The target is a LysR substrate-binding domain-containing protein from Hyphomicrobiales.

Target sequence: MDDFSTNYPTIDVRLDVSDRVIDLAQGEADVGIRCGLGSWKGVKSTFLMSEEIIAVCHNRLLPVDREVTAGWIVEQTLIHDGTPHPGGDFPTWAEWLGRSGANQVPSERGLKINSTAAVIQAAVAARGVALVRRALVAQELDSGRLVHLLPDVRWPVKWAYYIVAAPKALRRYEIAAFHDWLASRPKSG

Starting nanobody, numbered sequentially along the chain: QVQLVETGGGLVQAGGSLRLSCATSGFTFLIIIRGWYRQAPGKERELVASIRVEGDTEYADSVKGRFTISRDNAKNTISLEMNSLKPDDTAVYYCNIMMVGAPGYSNWGQGTQVTVSS

Predicted complex (target, then binder):
Amino acid sequence: MDDFSTNYPTIDVRLDVSDRVIDLAQGEADVGIRCGLGSWKGVKSTFLMSEEIIAVCHNRLLPVDREVTAGWIVEQTLIHDGTPHPGGDFPTWAEWLGRSGANQVPSERGLKINSTAAVIQAAVAARGVALVRRALVAQELDSGRLVHLLPDVRWPVKWAYYIVAAPKALRRYEIAAFHDWLASRPKSG
Amino acid sequence: QVQLVETGGGLVQAGGSLRLSCATSGFTFLIIIRGWYRQAPGKERELVASIRVEGDTEYADSVKGRFTISRDNAKNTISLEMNSLKPDDTAVYYCNIMMVGAPGYSNWGQGTQVTVSS
Repeated sequence: MDDFSTNYPTIDVRLDVSDRVIDLAQGEADVGIRCGLGSWKGVKSTFLMSEEIIAVCHNRLLPVDREVTAGWIVEQTLIHDGTPHPGGDFPTWAEWLGRSGANQVPSERGLKINSTAAVIQAAVAARGVALVRRALVAQELDSGRLVHLLPDVRWPVKWAYYIVAAPKALRRYEIAAFHDWLASRPKSG
Repeated sequence: QVQLVETGGGLVQAGGSLRLSCATSGFTFLIIIRGWYRQAPGKERELVASIRVEGDTEYADSVKGRFTISRDNAKNTISLEMNSLKPDDTAVYYCNIMMVGAPGYSNWGQGTQVTVSS
């Protein structure tokens, strides 16, 4: 948003970022960012960026006397995201640990949270280790507050982030300009 | 490659002081944790002191109040001020770091010997 405001100072845009279906025709937002497979009825969708699921924790939890391994992770409080995930690609801890090569069964202990935002806040509060969408914690990773654990364990997902807008909204110059600016942003990295 | 070079060890009488220094180079990412460790003959390596990216420090109980970890970002050094040394502090001392995106701590250096005589 900062770069857009600098380049187009006279334009105000209502942006909605949600996993839920929102009716843009009702004027709730001019442009939306949606997570999914890229097909929603009644809107134009433009690929924005991919997603992967990563394991993170607050740096305060990191061991100072041993390596971070899958074995270390299973000894920690695990934060379980109970949020419905429409794509079905979000792993349980058991599934993610299986890809890491670990044979350990996850502890019954842990935090079961049914809000993705609350899962992230629990990780930021050093409450445990969480599986999160990488895009949602980019700032915390950049600052080192959260650390990406076992980065060689990859969990890319088929769903991605898309810019969505009703075709009618894109006929307005200011909306089209914002959409094109957002779509032209460098992808991660 | 990350390189860690420990210096400042030596022979000192009980009650004395030493200052260890660790030169770090070759890192390309944010350092999350910096630490000093020691290993006495026949024992496992143990944490002595650590400092995290946000400034929080941690000390082994055996050295609290006597040792101080610090860092100097301009010189890329990690220091351990050791006061009121005891014979039980005799060990090889090592530094190490953990960076964002690394699989763990970097490789260990050769360390620096600290010997405290009575």

Every structure and binding outcome described here is predicted by computation, not measured.

## Ile32Pro and Ser50Arg

The first mutant combines Ile32Pro in the nanobody's CDR1 with Ser50Arg in CDR2. Its parent, the starting design, has no reliable pose, so neither original residue has contacts we can trust. The mutant ranks lower and is dropped. It cannot be placed reliably either, which leaves the decline unexplained.

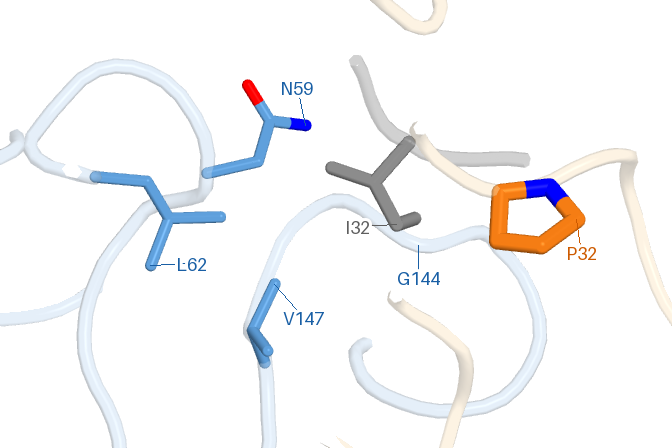
Ile32Pro, with the old side chain in gray, the new one in orange, and target Asn59, Leu62, Gly144 and Val147 in blue. Here and below, any dashes link polar atoms that lie close in one sampled model; the text counts only contacts that most of the models share.

## Arg52Val and Gly101Ala

Arg52Val removes a positive charge from CDR2, while Gly101Ala adds a methyl group in CDR3, at positions with no established partners. The pair underperforms in silico. Its placement remains uncertain, and we cannot tell which mutation is responsible.

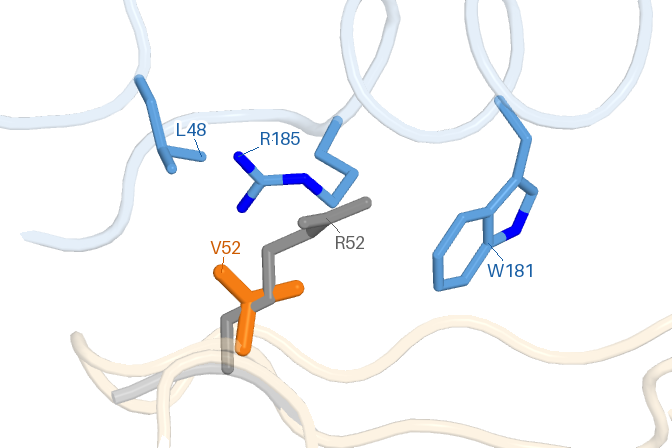
Arg52Val with target Leu48, Trp181 and Arg185, the old binder superposed on the new pose.

## Ile33Ala and Glu54Asp

Ile33Ala in CDR1 and Glu54Asp in CDR2 both shorten side chains whose contacts are undefined. By the model, this mutant is less likely to bind. No dependable pose emerges to suggest why, and the starting design remains the parent.

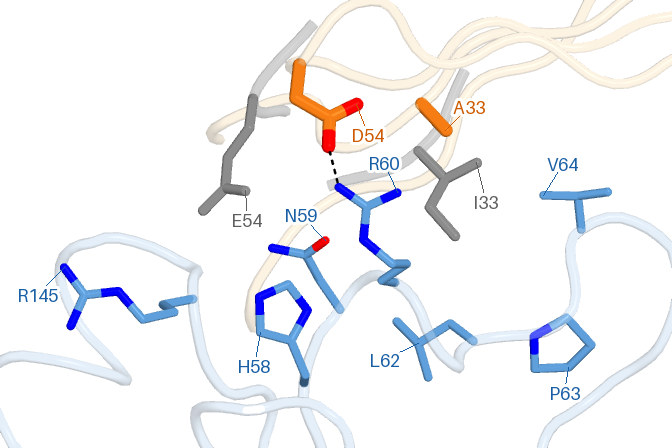
Ile33Ala and Glu54Asp, with target residues including Asn59, Arg60, Leu62 and Val64.

## Leu30Ala

Leu30Ala trims a hydrophobic CDR1 side chain, again one without a known partner. The result is inferior by the score and is set aside. Here the loss belongs to a single mutation, but there is still no trustworthy interface to interpret.

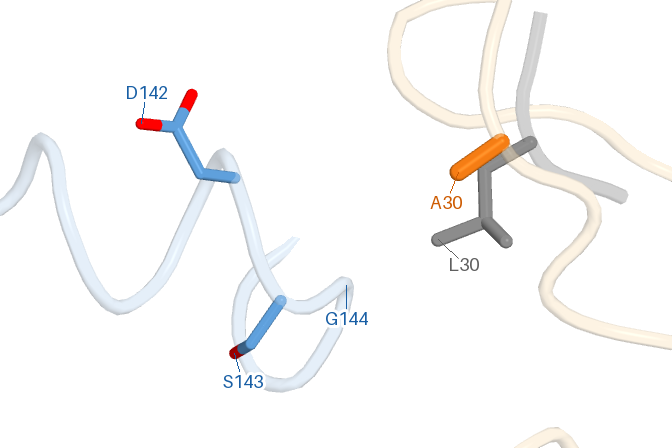
Leu30Ala with target Asp142, Ser143 and Gly144.

## Ala102Ile and Gly104Arg

Ala102Ile and Gly104Arg enlarge two small CDR3 residues that have no assignable contacts. The mutant ranks higher and becomes the parent.

The nanobody now takes a defined pose, in which its Arg104 forms a salt bridge with target Asp152, while Ile102 makes no consistent contact. The charge pair plausibly helps locate the loop, although the two mutations arrive together and neither can take sole credit.

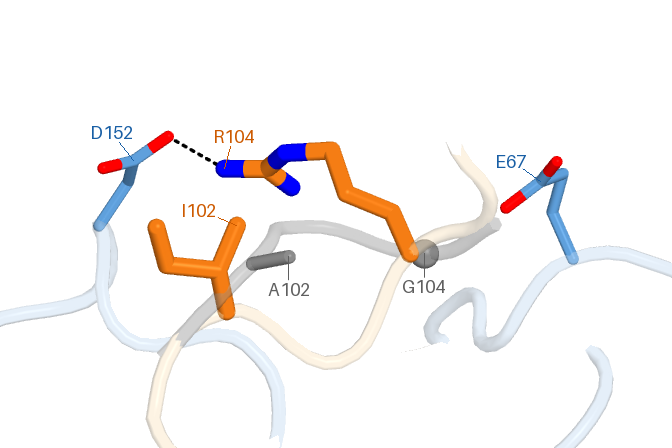
Gly104Arg and Ala102Ile with target Glu67 and Asp152.

## Arg52Glu and Arg104Glu

Arg52Glu and Arg104Glu reverse two charges. In the parent, Arg52 lies against target Arg60 and hydrogen-bonds to the backbone of target Asn59, Arg60 and Leu62, while Arg104 pairs with target Asp152.

The modelled interface deteriorates sharply, and the defined pose is lost. Glutamate cannot donate hydrogen bonds to backbone carbonyls and should be repelled by an aspartate, so either mutation could do the damage.

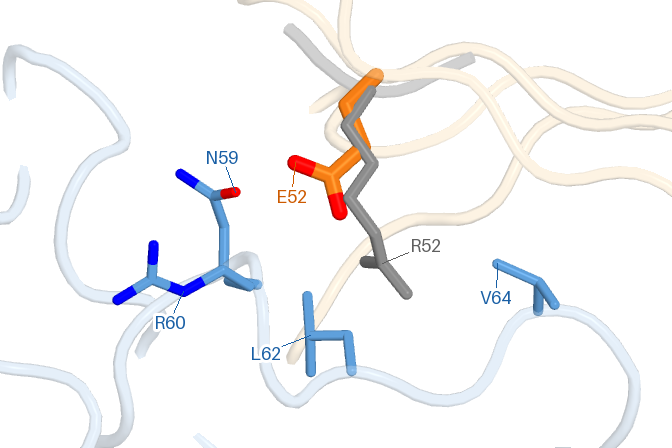
Arg52Glu superposed on the parent's pose, with target Asn59, Arg60, Leu62 and Val64.

## Arg52Leu and Tyr105Asp

Arg52Leu replaces the same backbone-binding arginine, this time alongside Tyr105Asp in CDR3. The parent's Tyr105 rests against target Val64 and Glu67, hydrogen-bonds to the backbone of target Pro63, and bonds to Glu67 through its own backbone.

This mutant ranks far lower and has no reliable placement. Leucine lacks arginine's hydrogen-bond donors, and aspartate would bring a negative charge near target Glu67. Both may contribute.

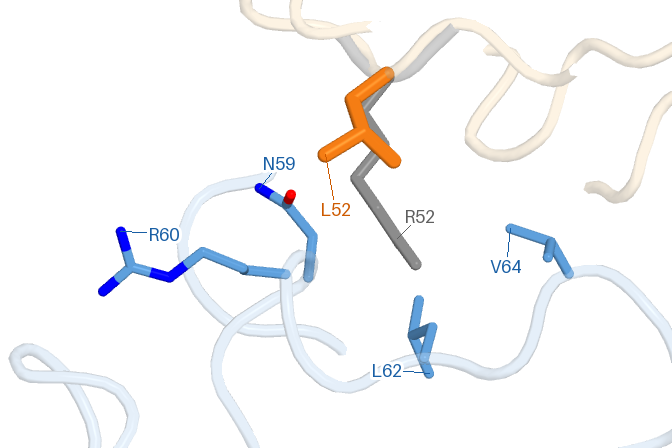
Arg52Leu overlaid on the parent's pose, with target Asn59, Arg60, Leu62 and Val64.

## Gly101Val

Gly101Val adds a branched side chain where CDR3 only grazes target Pro151. It outperforms the parent in silico and is carried forward.

Val101 now packs against that proline, and neighbouring binder Val100 settles onto target Leu141 and Val147. Binder Arg52 exchanges its bonds to the backbone of target Arg60 and Leu62 for one to Asn59, and binder Tyr105 loses its bond to target Pro63. The added nonpolar contact, perhaps with a stiffer loop, seems to outweigh those losses.

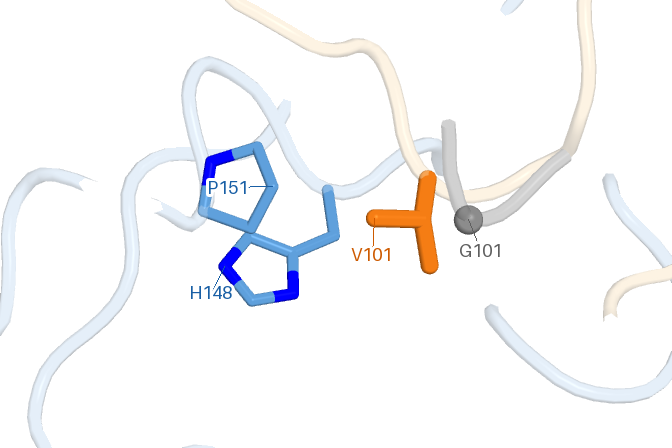
Gly101Val with target His148 and Pro151.

## Val100Ile

Val100Ile adds one carbon to a CDR3 residue that sits against target Leu141 and Val147 and pairs backbone to backbone with target His148. The mutant is far inferior by the score, and the model can no longer place it with confidence. There may be little spare room here, so that a longer branched side chain pushes the backbones apart. The parent keeps valine.

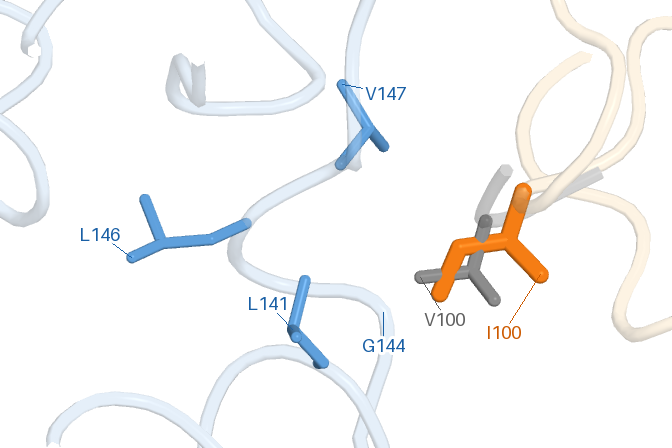
Val100Ile with target Leu141, Gly144, Leu146 and Val147.

## Val100Asn and Tyr105Lys

Val100Asn puts a polar amide in place of the valine touching target Leu141 and Val147. It comes with Tyr105Lys, at a position that now only brushes target Glu67. The modelled interface improves, and both mutations pass into the parent.

Asn100 preserves the backbone pairing with target His148 and adds a hydrogen bond to the backbone of Leu141, while Lys105 still hardly reaches Glu67. The new bond is an attractive explanation, but lysine's charge near a glutamate could also help.

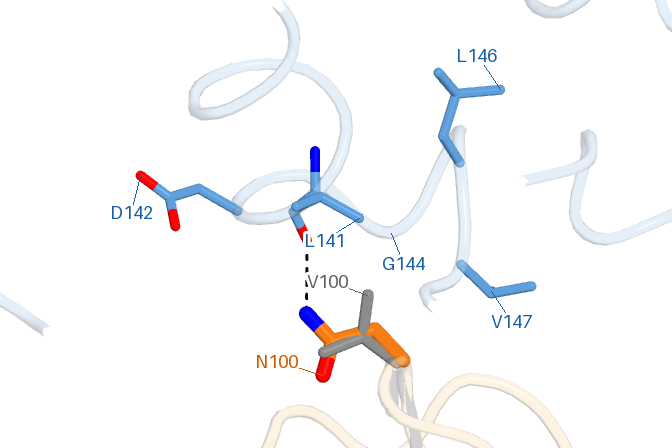
Val100Asn with target Leu141, Asp142, Gly144, Leu146 and Val147.

## Asn100Ile and Ile102Asp

Asn100Ile removes the amide bonded to target Leu141, and Ile102Asp introduces a charge two residues along. In this parent, Ile102 nestles among target Leu62, Val68, Val147 and Leu149, with its backbone bonded to those of target His148 and Leu150.

By the model, the mutant is far less likely to bind, and its pose becomes uncertain. Burying a carboxylate among hydrocarbons should be costly, but isoleucine at position 100 has already fared badly alone, so both mutations are suspect.

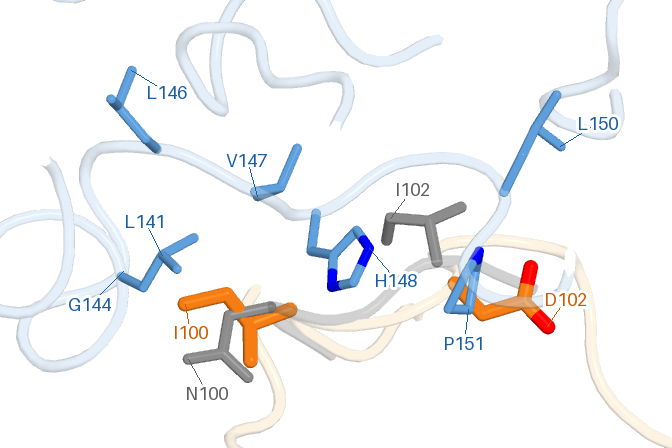
Asn100Ile and Ile102Asp, with target residues including Leu141, Val147, His148 and Leu150.

## Leu30Pro

Leu30Pro alters a CDR1 residue that skims target Asp142, Ser143 and Gly144. The mutant ranks about level with the parent, which is retained. Pro30 keeps only a glancing contact with Asp142, suggesting that this position is peripheral in the current pose. That does not explain the earlier loss with alanine, which came before any pose was established.

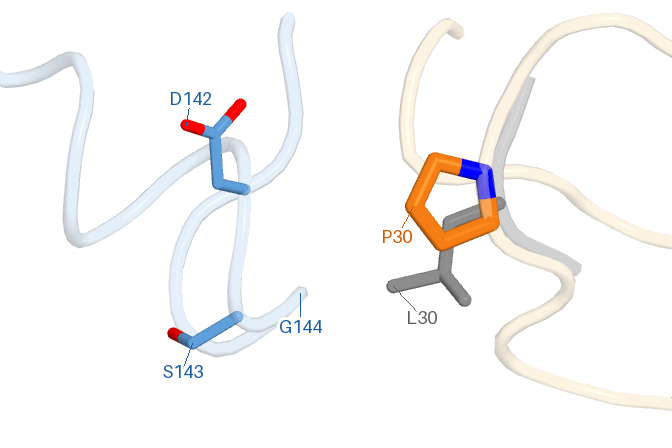
Leu30Pro with target Asp142, Ser143 and Gly144.

## Val53Leu

Val53Leu lengthens a CDR2 side chain that has no persistent contact with the target. The mutant is superior by the score and takes over as parent.

Leu53 itself just reaches target Ser143. Elsewhere, binder Asp56 gains a salt bridge with target Arg60, and binder Arg104 packs against target Asp152, although binder Arg52 now lies near the like charge of Arg60. The benefit is probably indirect, through a small adjustment in how the loops sit.

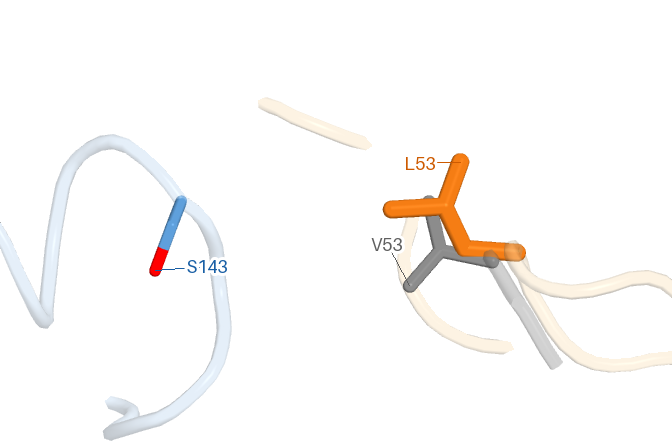
Val53Leu with target Ser143.

## Ile102Glu

Ile102Glu, on its own, replaces the side chain lodged among target Leu62, Val68, Val147 and Leu149. It underperforms heavily in silico and is discarded.

Glu102 keeps the backbone bond to target His148 but loses the one to Leu150. It leaves the hydrophobic cluster to lie against target Pro151, near the negative Asp152, and binder Arg104 loses some of its contacts. Lost burial and charge repulsion are the likely costs, which new packing by binder Met98, Val101 and Pro103 does not appear to repay.

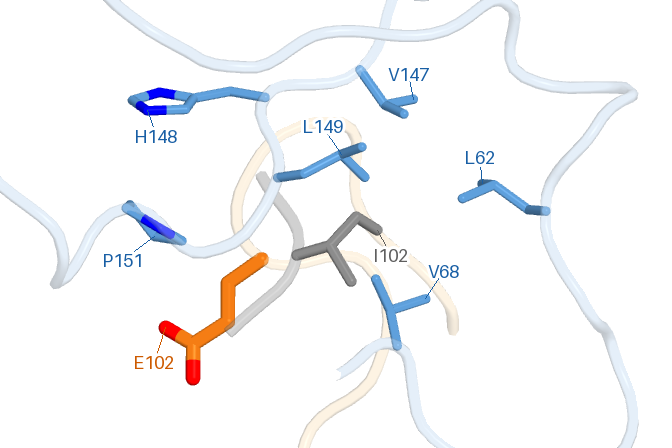
Ile102Glu with target Leu62, Val68, Val147, His148, Leu149 and Pro151.

## Arg104Leu

Arg104Leu removes an arginine that forms a salt bridge with target Asp152, lies against it and Leu150, and hydrogen-bonds to the backbone of target Ser100. The mutant ranks far lower.

The nanobody shifts, bringing Leu104 onto target Leu62 and Val147. Binder Ile32 loses its packing against target Asn59 and Gly144, while binder Leu30, Arg52 and Leu53 pick up other contacts. Arginine's polar interactions probably help hold CDR3 in register, which leucine cannot do.

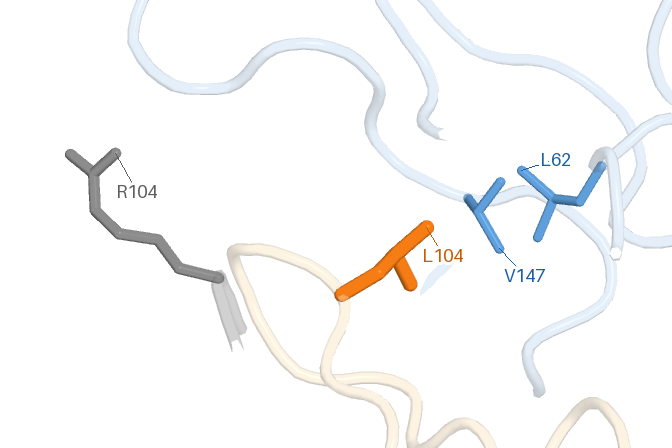
Arg104Leu with target Leu62 and Val147, the old binder superposed on the new pose.

## The resulting design and what the target favors

The best design is the Val53Leu mutant, which also carries Val100Asn, Gly101Val, Ala102Ile, Gly104Arg and Tyr105Lys. It ranks far higher than the start, and its interface is predicted with confidence.

Final sequence: QVQLVETGGGLVQAGGSLRLSCATSGFTFLIIIRGWYRQAPGKERELVASIRLEGDTEYADSVKGRFTISRDNAKNTISLEMNSLKPDDTAVYYCNIMMNVIPRKSNWGQGTQVTVSS

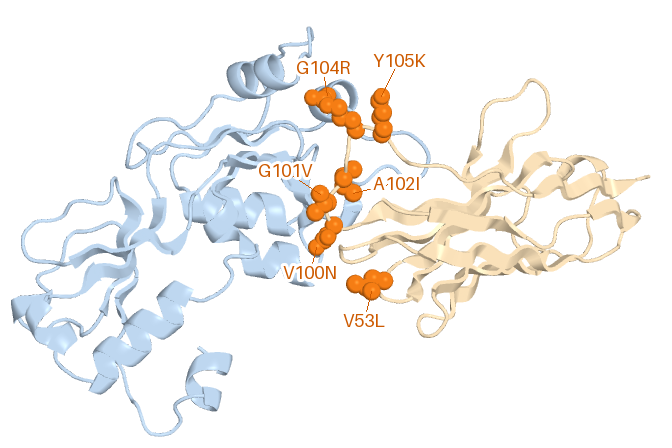
The final complex, with the target in pale blue, the binder in pale orange, and side chains that differ from the start as orange spheres.

The predictions favor a CDR3 that pairs its backbone with target His148 and Leu150. Binder position 102 wants a hydrophobic side chain such as isoleucine for the cluster of target Leu62, Val68, Val147 and Leu149. Position 104 wants arginine, reaching target Asp152 and the backbone of target Ser100. Valine at 101 covers target Pro151, and position 100 suits a compact residue, either valine or the hydrogen-bonding asparagine.

Around this core, binder Ile32, Ile33, Leu47 and Met98 supply packing, largely against target Leu62 and Val64. Binder Tyr37, Arg52, Asp56 and Ser106 make polar contacts with the target's Val64 backbone, Asn59, Arg60 and Glu67, respectively. None of these is mutated alone, so their individual worth is less certain. Leucine is preferred to valine at binder position 53, despite little direct contact.

The predictions argue against isoleucine at 100, an acidic residue at 102 and leucine at 104. Every mutant that replaces binder Arg52 also ranks lower, though always with a second mutation, so keeping that arginine is the cautious choice.